The target is a late competence development ComFB family protein from Tepidibacter, and the binder is a nanobody (VHH). Residues are numbered sequentially along each chain shown.

Target sequence: MNELKNYMEDLVDIHLNKLLEEYKDVCKCNRCILDIKAMALNNLKPRYGVTQRGNLFIRIDESTNESNVKIISEIIKAIEKVSKNPHGGDE

Starting nanobody: QVQLVESGGGSVQAGGSLRLSCAASGQTLRNAIVGWFRQAPGKEREGVAALISRRNLTYYADSVKGRFTVSLDNAKNTVYLQMNSLKPEDTALYYCAAEDVSPDSSQPDDSDFYWGQGTQVTVSA

In silico complex, binder last:
């Protein structure tokens, strides 16, 4: 079974999880995390590929490693914006 | 215009140390993300470290964590990359890049990173 997947969601998850270990003073509730992810993803180019039952991923754009720092930049901008107006009551 | 000038590259034997500098003009680094990147011949460019200046937060690639340290001198508007315990696989052309990450809507257009010209680091076995 083939699935269409945006790998940028996975990359954002990986980098956000690492960055949040360093951020001690920001809200990490589920709503704030989703707001951060949405804001970052909306400012990043998608990386669509096709998978087969979790065994094969097409990783077409891995040759542009500068995208890791762009991903981090957009996540940090999102963290800063969300932290100014957090959803502290949604949990 | 914003310009970034790297310096401090050179040749060193394995186990040695180098400190790279990235001097910025035309824009302050205090409100920036400053990234250090490297590209070895025949390989894709990879990010090795980043500094989020306003929060003094750092990011390091797993391959350099514990060996490299990034820091900022606001008075000189210069970011440093201290590279210790160098290995032959650290041989590459090293670049710095910067992007303003202020959330203020009055800031200039949010463009991609500004890049330096690079400085060569060569580590002999």
């Amino acid at each position: 079974m083939n699935e269409l997947k945006n790998y940028m969601e996975d990359l954002v998850d990986i980098h956000l999880n690492k960055l949040l270990e360093e951020y001690k003073d920001v809200c990490k509730c589920n709503r704030c995390i989703l707001d951060i992810k949405a804001m970052a993803l909306n400012n990043l180019k998608p990386r669509y590929g096709v998978t087969q039952r979790g065994n094969l991923f097409i990783r077409i754009d891995e040759s542009t490693n500068e995208s890791n720092v762009k991903i981090i930049s957009e996540i940090i901008k999102a963290i800063e914006k969300v932290s100014k107006n957090p959803h502290g009551g949604d949990e | 215009q914003v310009q970034l000038v790297e310096s401090g590259g050179g040749s060193v034997q394995a186990g040695g140390s180098l400190r790279l500098s990235c001097a910025a003009s035309g824009q302050t680094l205090r409100n920036a993300i400053v990234g250090w990147f490297r590209q070895a011949p025949g390989k894709e460019r990879e990010g090795v470290a980043a500094l989020i200046s306003r929060r003094n937060l750092t990011y390091y690639a797993d391959s350099v964590k514990g060996r490299f340290t990034v820091s900022l001198d606001n008075a000189k508007n210069t970011v440093y990359l201290q590279m210790n315990s160098l290995k032959p696989e650290d041989t590459a052309l090293y670049y710095c890049a910067a992007e303003d990450v202020s959330p203020d809507s009055s800031q200039p257009d949010d463009s991609d990173f500004y890049w330096g010209q690079g400085t060569q680091v060569t580590v002999s076995a």

Everything below, from the structures to the gains and losses in binding, was computed and not measured in a laboratory.

The first variant was V101W, in CDR3 of the nanobody, and it left predicted affinity about where it was. The starting design therefore remained the baseline. Val101 had packed against the target's Lys77. Trp101 kept that contact and spread onto the target's Glu80 and Lys81 as well. Elsewhere, binder Asp62 gained a salt bridge with target Lys18, but binder Asp109 came close to target Glu74, which has the same charge. A likely reason for the flat result is that the extra aromatic surface landed on charged side chains, which offer little to a greasy ring.

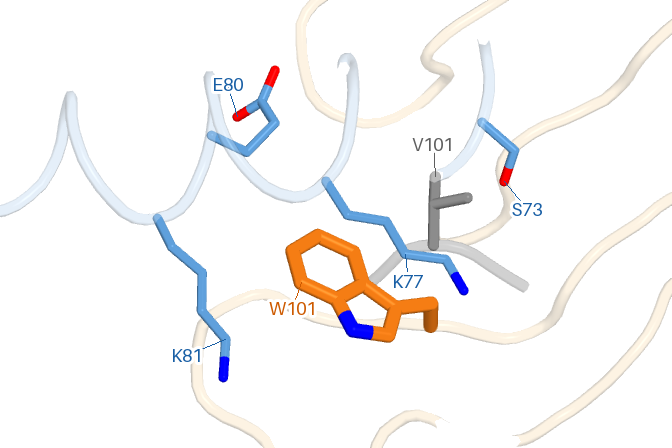
Close-up of V101W, with the old side chain in gray, the new one in orange, and target residues Ser73, Lys77, Glu80 and Lys81 in blue. Here and below, any dashes link polar atoms that lie close in one sampled model; the text goes by what most predictions agree on, which may be fewer bonds.

Next came a double change, L57I in CDR2 together with V101A in CDR3. It underperformed the baseline in silico by a plain margin and was dropped. In the baseline, Leu57 packed on the target's Glu22 and Tyr23, while Val101 packed on Lys77. The model gave no reliable placement for either replacement, so the new contacts can't be read. Alanine is smaller than valine and would be expected to cover less of Lys77, but with two changes made at once, the loss can't be assigned to either one.

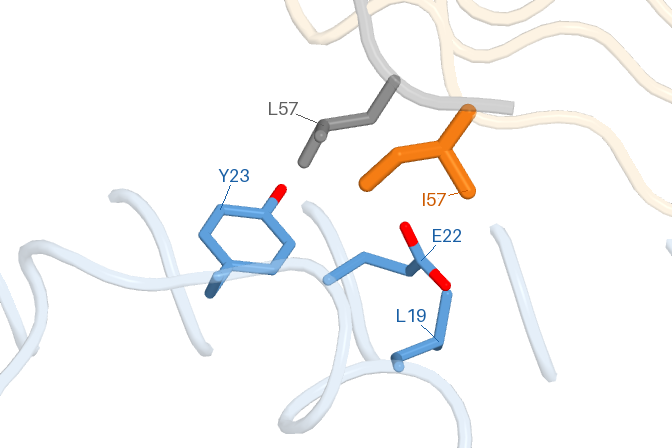
Close-up of L57I, with target residues Leu19, Glu22 and Tyr23.

D109I, in CDR3, was computed to be favorable, a plain gain, and it was carried forward into the baseline. Asp109 had made no steady contact with the target. Ile109 packed on the target's Met39 and Lys81, and its backbone formed a hydrogen bond with Lys77. Binder Tyr59 also gained a hydrogen bond to target Asn68 and packed against it, and binder Glu99 now packed on Lys77. The probable benefit is the exchange of a charged side chain that had no partner for a hydrophobic one that can sit against the surface.

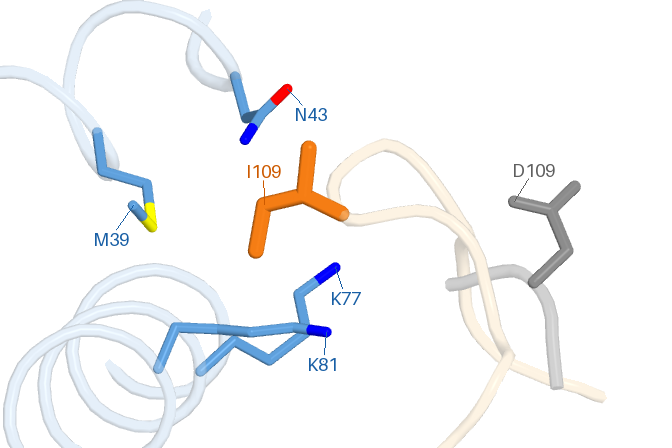
Close-up of D109I, with the old binder laid onto the new pose and target residues Met39, Asn43, Lys77 and Lys81.

With Ile109 in place, V101P was tried in CDR3, and predicted affinity fell sharply. The baseline stayed put. There, Val101 packed on the target's Ile76 and Lys77. For Pro101 the model offered no dependable position, so no replacement contacts can be described. Proline restricts the backbone in a way valine does not, and the loop may no longer have been able to take its earlier shape. Since tryptophan had been tolerated here, bulk alone is an unlikely culprit.

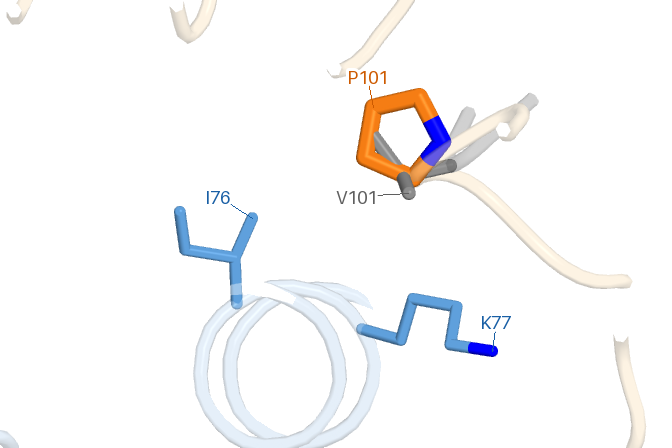
Close-up of V101P, with target residues Ile76 and Lys77.

I52F, in CDR2, outperformed the baseline in silico by a plain margin and became part of it. Ile52 had packed on the target's Ile76. Phe52 held that contact and added Glu80. Nearby, binder Leu57 picked up packing on target Leu19 and Ile76, although binder Val101 let go of Ile76. Phenylalanine is larger than isoleucine and still hydrophobic, so it probably covered more of the surface around Ile76.

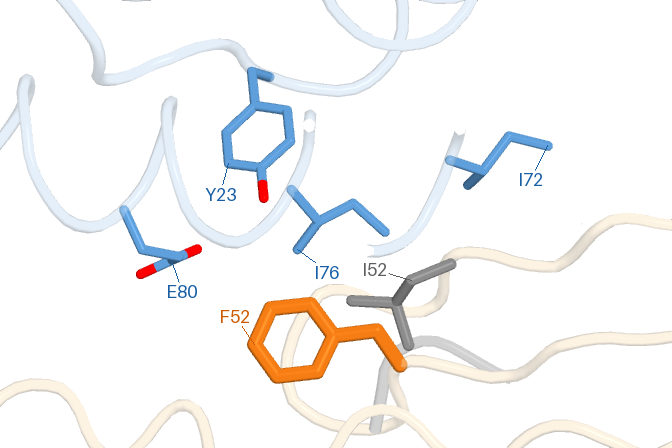
Close-up of I52F, with target residues Tyr23, Ile72, Ile76 and Glu80.

D110E, in CDR3, made no real difference to predicted affinity, and the baseline was kept. Asp110 had only a marginal touch on the target's Asn43 and Lys77, and Glu110 had no steady contact at all. Neighboring Ile109 also lost its backbone hydrogen bond to Asn43 and its packing on Lys77. The change preserved the negative charge and added a little length at a position that seems to have contributed little in the first place.

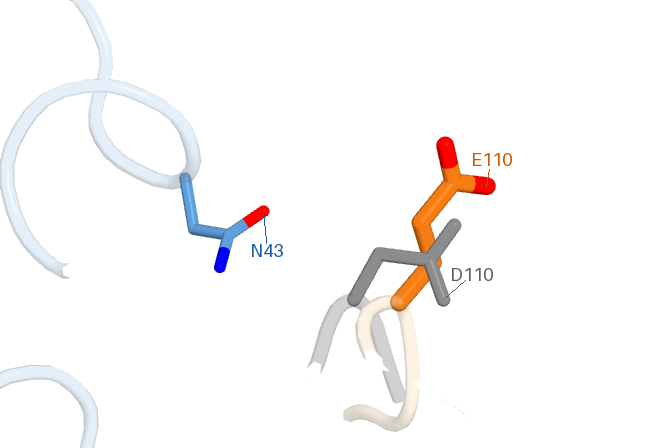
Close-up of D110E, with target residue Asn43.

The change P103Y, also in CDR3, came out level with the baseline, which was retained. Both Pro103 and Tyr103 used their backbone to form a hydrogen bond with the target's Lys84. Since the backbone makes that bond, it could survive a complete change of side chain, which may be why so little happened. Ile109 did lose its backbone hydrogen bonds to target Asn43 and Lys77 and its packing on Lys77, yet no predicted penalty followed.

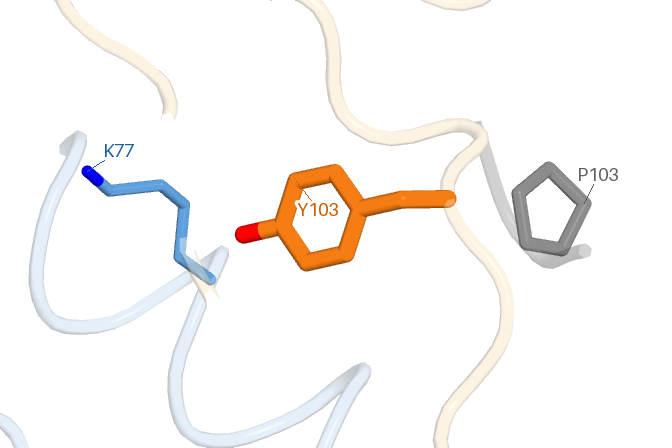
Close-up of P103Y, with the old binder laid onto the new pose and target residue Lys77.

R55N, in CDR2, was computed to be strongly unfavorable, and the baseline held. Arg55 had packed on the target's Tyr23 and formed salt bridges with Asp25 and Glu80. Asn55 could not be placed with any certainty. Asparagine is polar but carries no charge, so it can't replace a salt bridge to either acid, and that is the likeliest source of the loss.

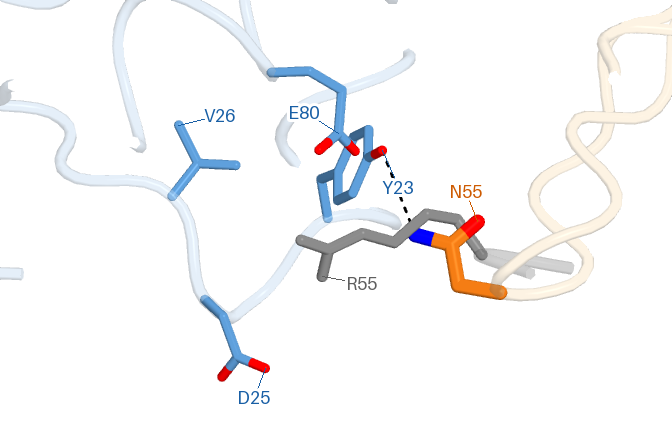
Close-up of R55N, with target residues Tyr23, Asp25, Val26 and Glu80.

The next variant paired L57E in CDR2 with D110E in CDR3. Predicted affinity dropped steeply, and the pair was discarded. Leu57 had packed on four target residues, Leu19, Glu22, Tyr23 and Ile76, whereas Asp110 had only grazed Asn43 and Lys77. Neither new side chain received a trustworthy placement. D110E had been neutral by itself on this same baseline, so suspicion falls on L57E, which would put a negative charge among hydrophobic residues and beside the target's own Glu22.

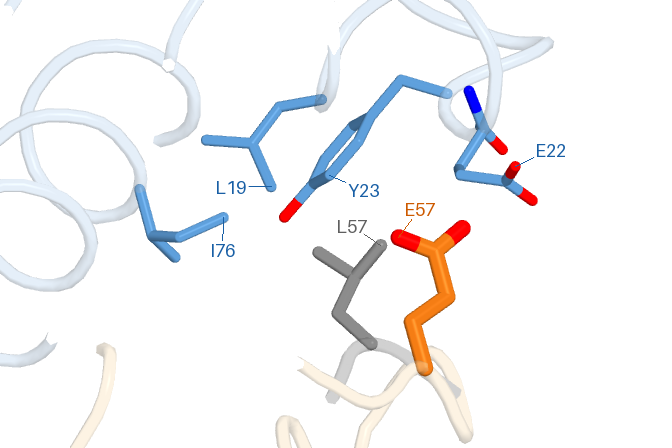
Close-up of L57E, with target residues Leu19, Glu22, Tyr23 and Ile76.

Another double change, E99D with Q107P, both in CDR3, raised predicted affinity by a plain step and was adopted as the baseline. Asp99 reproduced what Glu99 had done: a salt bridge with the target's Lys77, packing on that same lysine, and an uneasy closeness to the like-charged Glu74. Gln107 had made a backbone hydrogen bond to target Lys81, and Pro107 kept only a slight touch there. Elsewhere, binder Ser111 gained a hydrogen bond to Lys77 and binder Phe113 gained packing on Val69, while Arg55 lost its salt bridge with Asp25. These contacts don't settle why the pair did better, and the two changes were never separated.

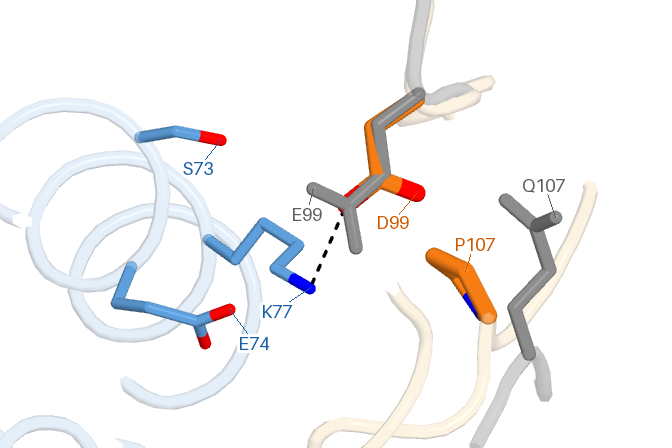
Close-up of E99D and Q107P, with target residues Ser73, Glu74 and Lys77.

L57I was then tried alone, and it matched the baseline without displacing it. Ile57 packed on the same four target residues as Leu57: Leu19, Glu22, Tyr23 and Ile76. The two side chains are hydrophobic and equal in size, which fits the even result. Arg55 also regained its salt bridge with target Asp25, with no visible advantage.

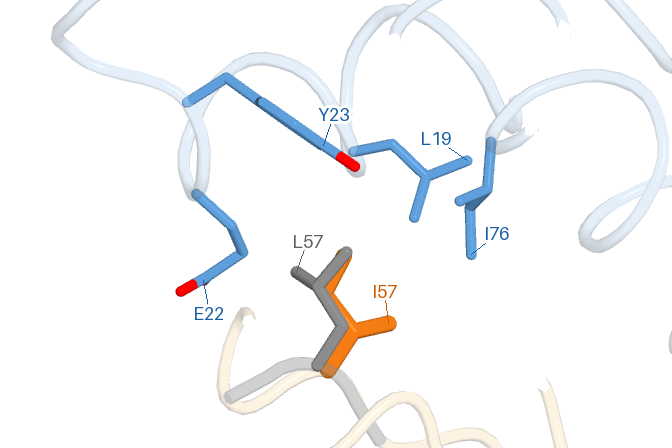
Close-up of L57I, with target residues Leu19, Glu22, Tyr23 and Ile76.

D104P, in CDR3, was predicted to be neutral, so the baseline was unchanged. Neither Asp104 nor Pro104 had a steady contact with the target, which probably explains the indifference. The Arg55 salt bridge to Asp25 appeared here too, again without a predicted gain.

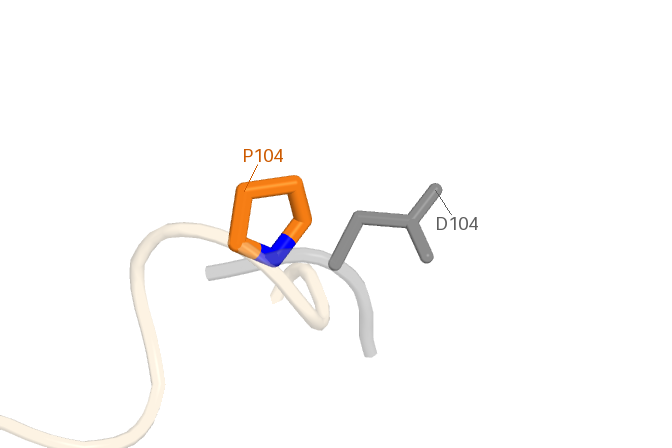
Close-up of D104P, where no target residue is close enough to be drawn.

L57I returned in combination with P103G, and this variant ran even with the baseline, which stayed in place. Ile57 again kept all of leucine's contacts. Gly103 lost the backbone hydrogen bond that Pro103 had made to the target's Lys84. The side effects were mixed: Arg55 regained Asp25 and binder Asp112 packed on target Lys70, but Asp112 also sat near the like-charged Glu66, and Ser111 lost its hydrogen bonds to Lys77. Gains and losses may have offset one another, though the contacts can't prove it.

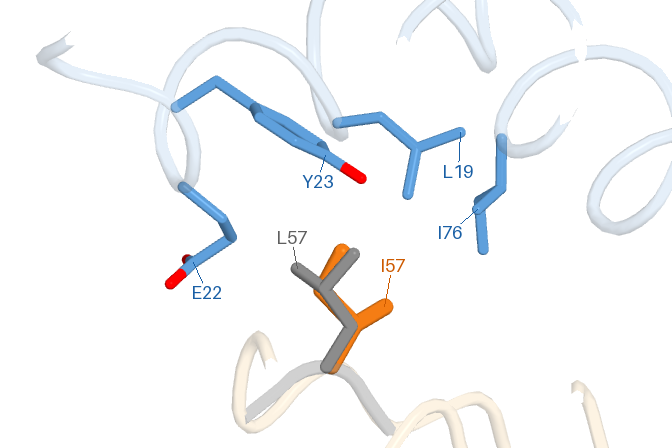
Close-up of L57I, with target residues Leu19, Glu22, Tyr23 and Ile76.

I109V, in CDR3, produced no meaningful shift in predicted affinity, and Ile109 was kept. In the baseline, Ile109 made a backbone hydrogen bond to the target's Asn43 and packed on Lys77. Val109, slightly smaller, showed no steady contact. That loss carried no predicted cost, so the individual contacts here seem less important than having an uncharged, hydrophobic residue in place of the original aspartate.

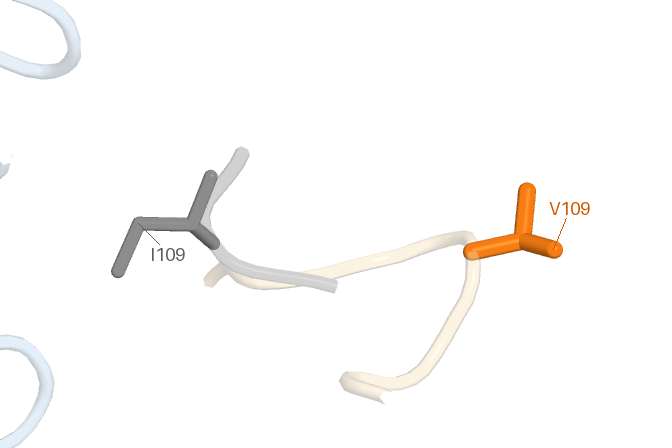
Close-up of I109V, with the old binder laid onto the new pose and no target residue close enough to be drawn.

R55Y, in CDR2, underperformed in silico by a large margin, and the baseline survived. Arg55 was packing on the target's Tyr23 and holding a salt bridge with Glu80. No reliable position emerged for Tyr55. Tyrosine is big and aromatic, so it might have been expected to suit Tyr23, but it lacks the positive charge to answer Glu80. Asparagine shared that shortcoming and met the same fate.

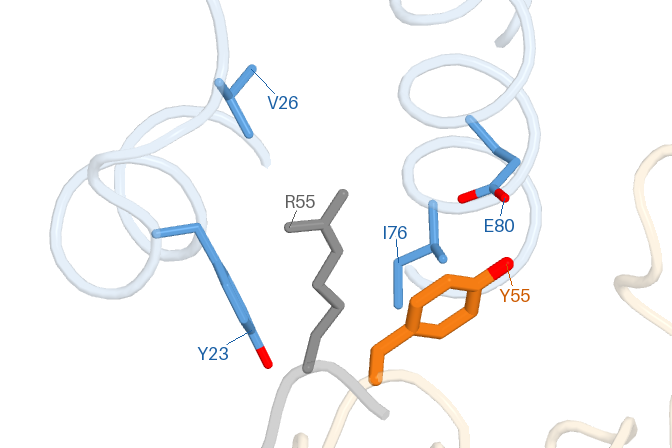
Close-up of R55Y, with target residues Tyr23, Val26, Ile76 and Glu80.

F52I, which put the original CDR2 residue back, sent predicted affinity down sharply, and Phe52 was retained. Ile52 still packed on the target's Ile76 but no longer reached Glu80. The effect spread to its neighbors: Arg54 lost a salt bridge with Glu80, and Leu57 lost its packing on Leu19 and Ile76. Arg55 did regain Asp25, which evidently could not compensate. The smaller side chain probably left part of this surface uncovered.

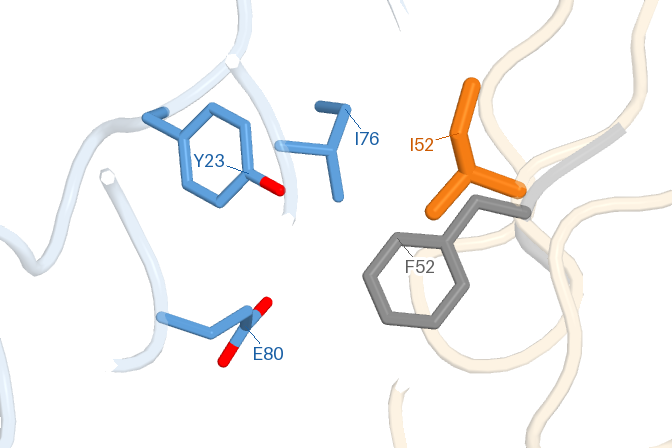
Close-up of F52I, with target residues Tyr23, Ile76 and Glu80.

L57N, in CDR2, was computed to be heavily unfavorable and went no further. Leu57 was packing on the target's Leu19, Glu22, Tyr23 and Ile76, and the model could not place Asn57 dependably. Asparagine has no charge, so the likely problem is polarity itself in a spot where leucine and isoleucine serve equally well.

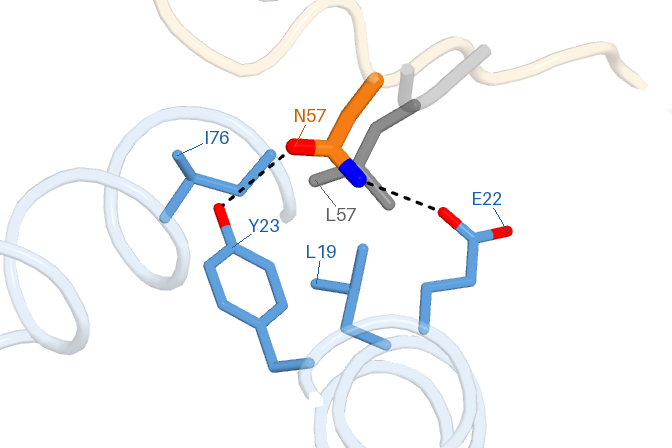
Close-up of L57N, with target residues Leu19, Glu22, Tyr23 and Ile76.

D110T, in CDR3, left predicted affinity essentially flat, and the baseline stood. Asp110 had just a faint contact with the target's Asn43, and Thr110 had none that lasted. Ile109 also lost its packing on Lys77. As with glutamate, little changed, which suggests that neither the charge nor the exact side chain matters much here.

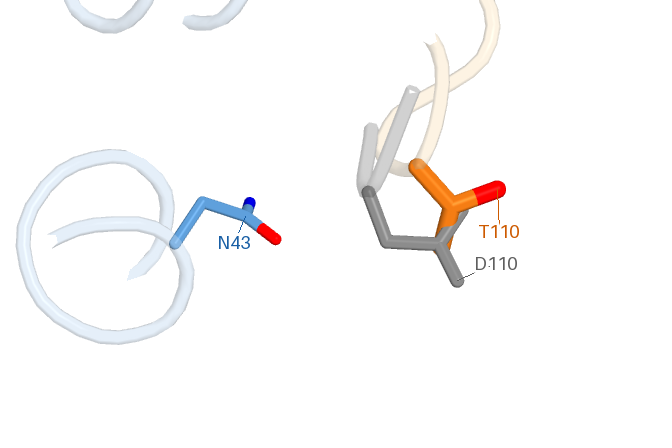
Close-up of D110T, with target residue Asn43.

The best design overall was therefore the one carrying D109I, I52F, E99D and Q107P. Its predicted affinity was far above that of the starting nanobody, and its modelled interface was moderately confident.

Final nanobody: QVQLVESGGGSVQAGGSLRLSCAASGQTLRNAIVGWFRQAPGKEREGVAALFSRRNLTYYADSVKGRFTVSLDNAKNTVYLQMNSLKPEDTALYYCAADDVSPDSSPPIDSDFYWGQGTQVTVSA

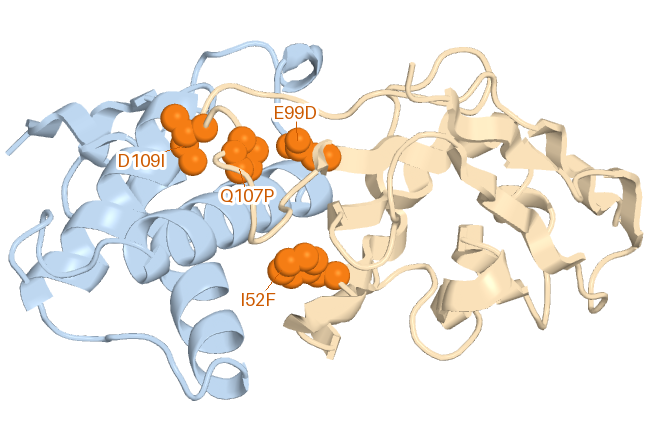
The whole final complex, with the target in pale blue, the binder in pale orange, and the side chains that differ from the start as orange spheres.

For this target, the predictions favor a CDR2 that combines hydrophobic cover with positive charge. Position 52 does best with a large aromatic side chain: phenylalanine beat isoleucine in both directions, packing on target Ile76 and Glu80. Position 57 needs a hydrophobic residue to sit among Leu19, Glu22, Tyr23 and Ile76. Leucine and isoleucine were interchangeable there, asparagine was very costly, and glutamate probably was too, although it was tested only alongside D110E. Position 55 calls for arginine, with its charge facing Glu80 and its side chain against Tyr23. The extra salt bridge to Asp25 came and went without a matching gain, so it is a poor goal in itself.

In CDR3, the predictions favor a hydrophobic residue over aspartate at 109, with isoleucine and valine about equal. At 101, valine and tryptophan were both acceptable, but proline is best avoided; alanine remains in doubt because it was tested only with L57I. An acid at 99 can pair with Lys77, but whether aspartate improves on glutamate is unresolved, as is the value of proline at 107, because those changes arrived together. Positions 103, 104 and 110 tolerated everything tried, which makes them reasonable places to adjust other properties. Ile33, Tyr59 and Phe113 also contact the target in the final model, but they were never varied, so their importance is still an open question.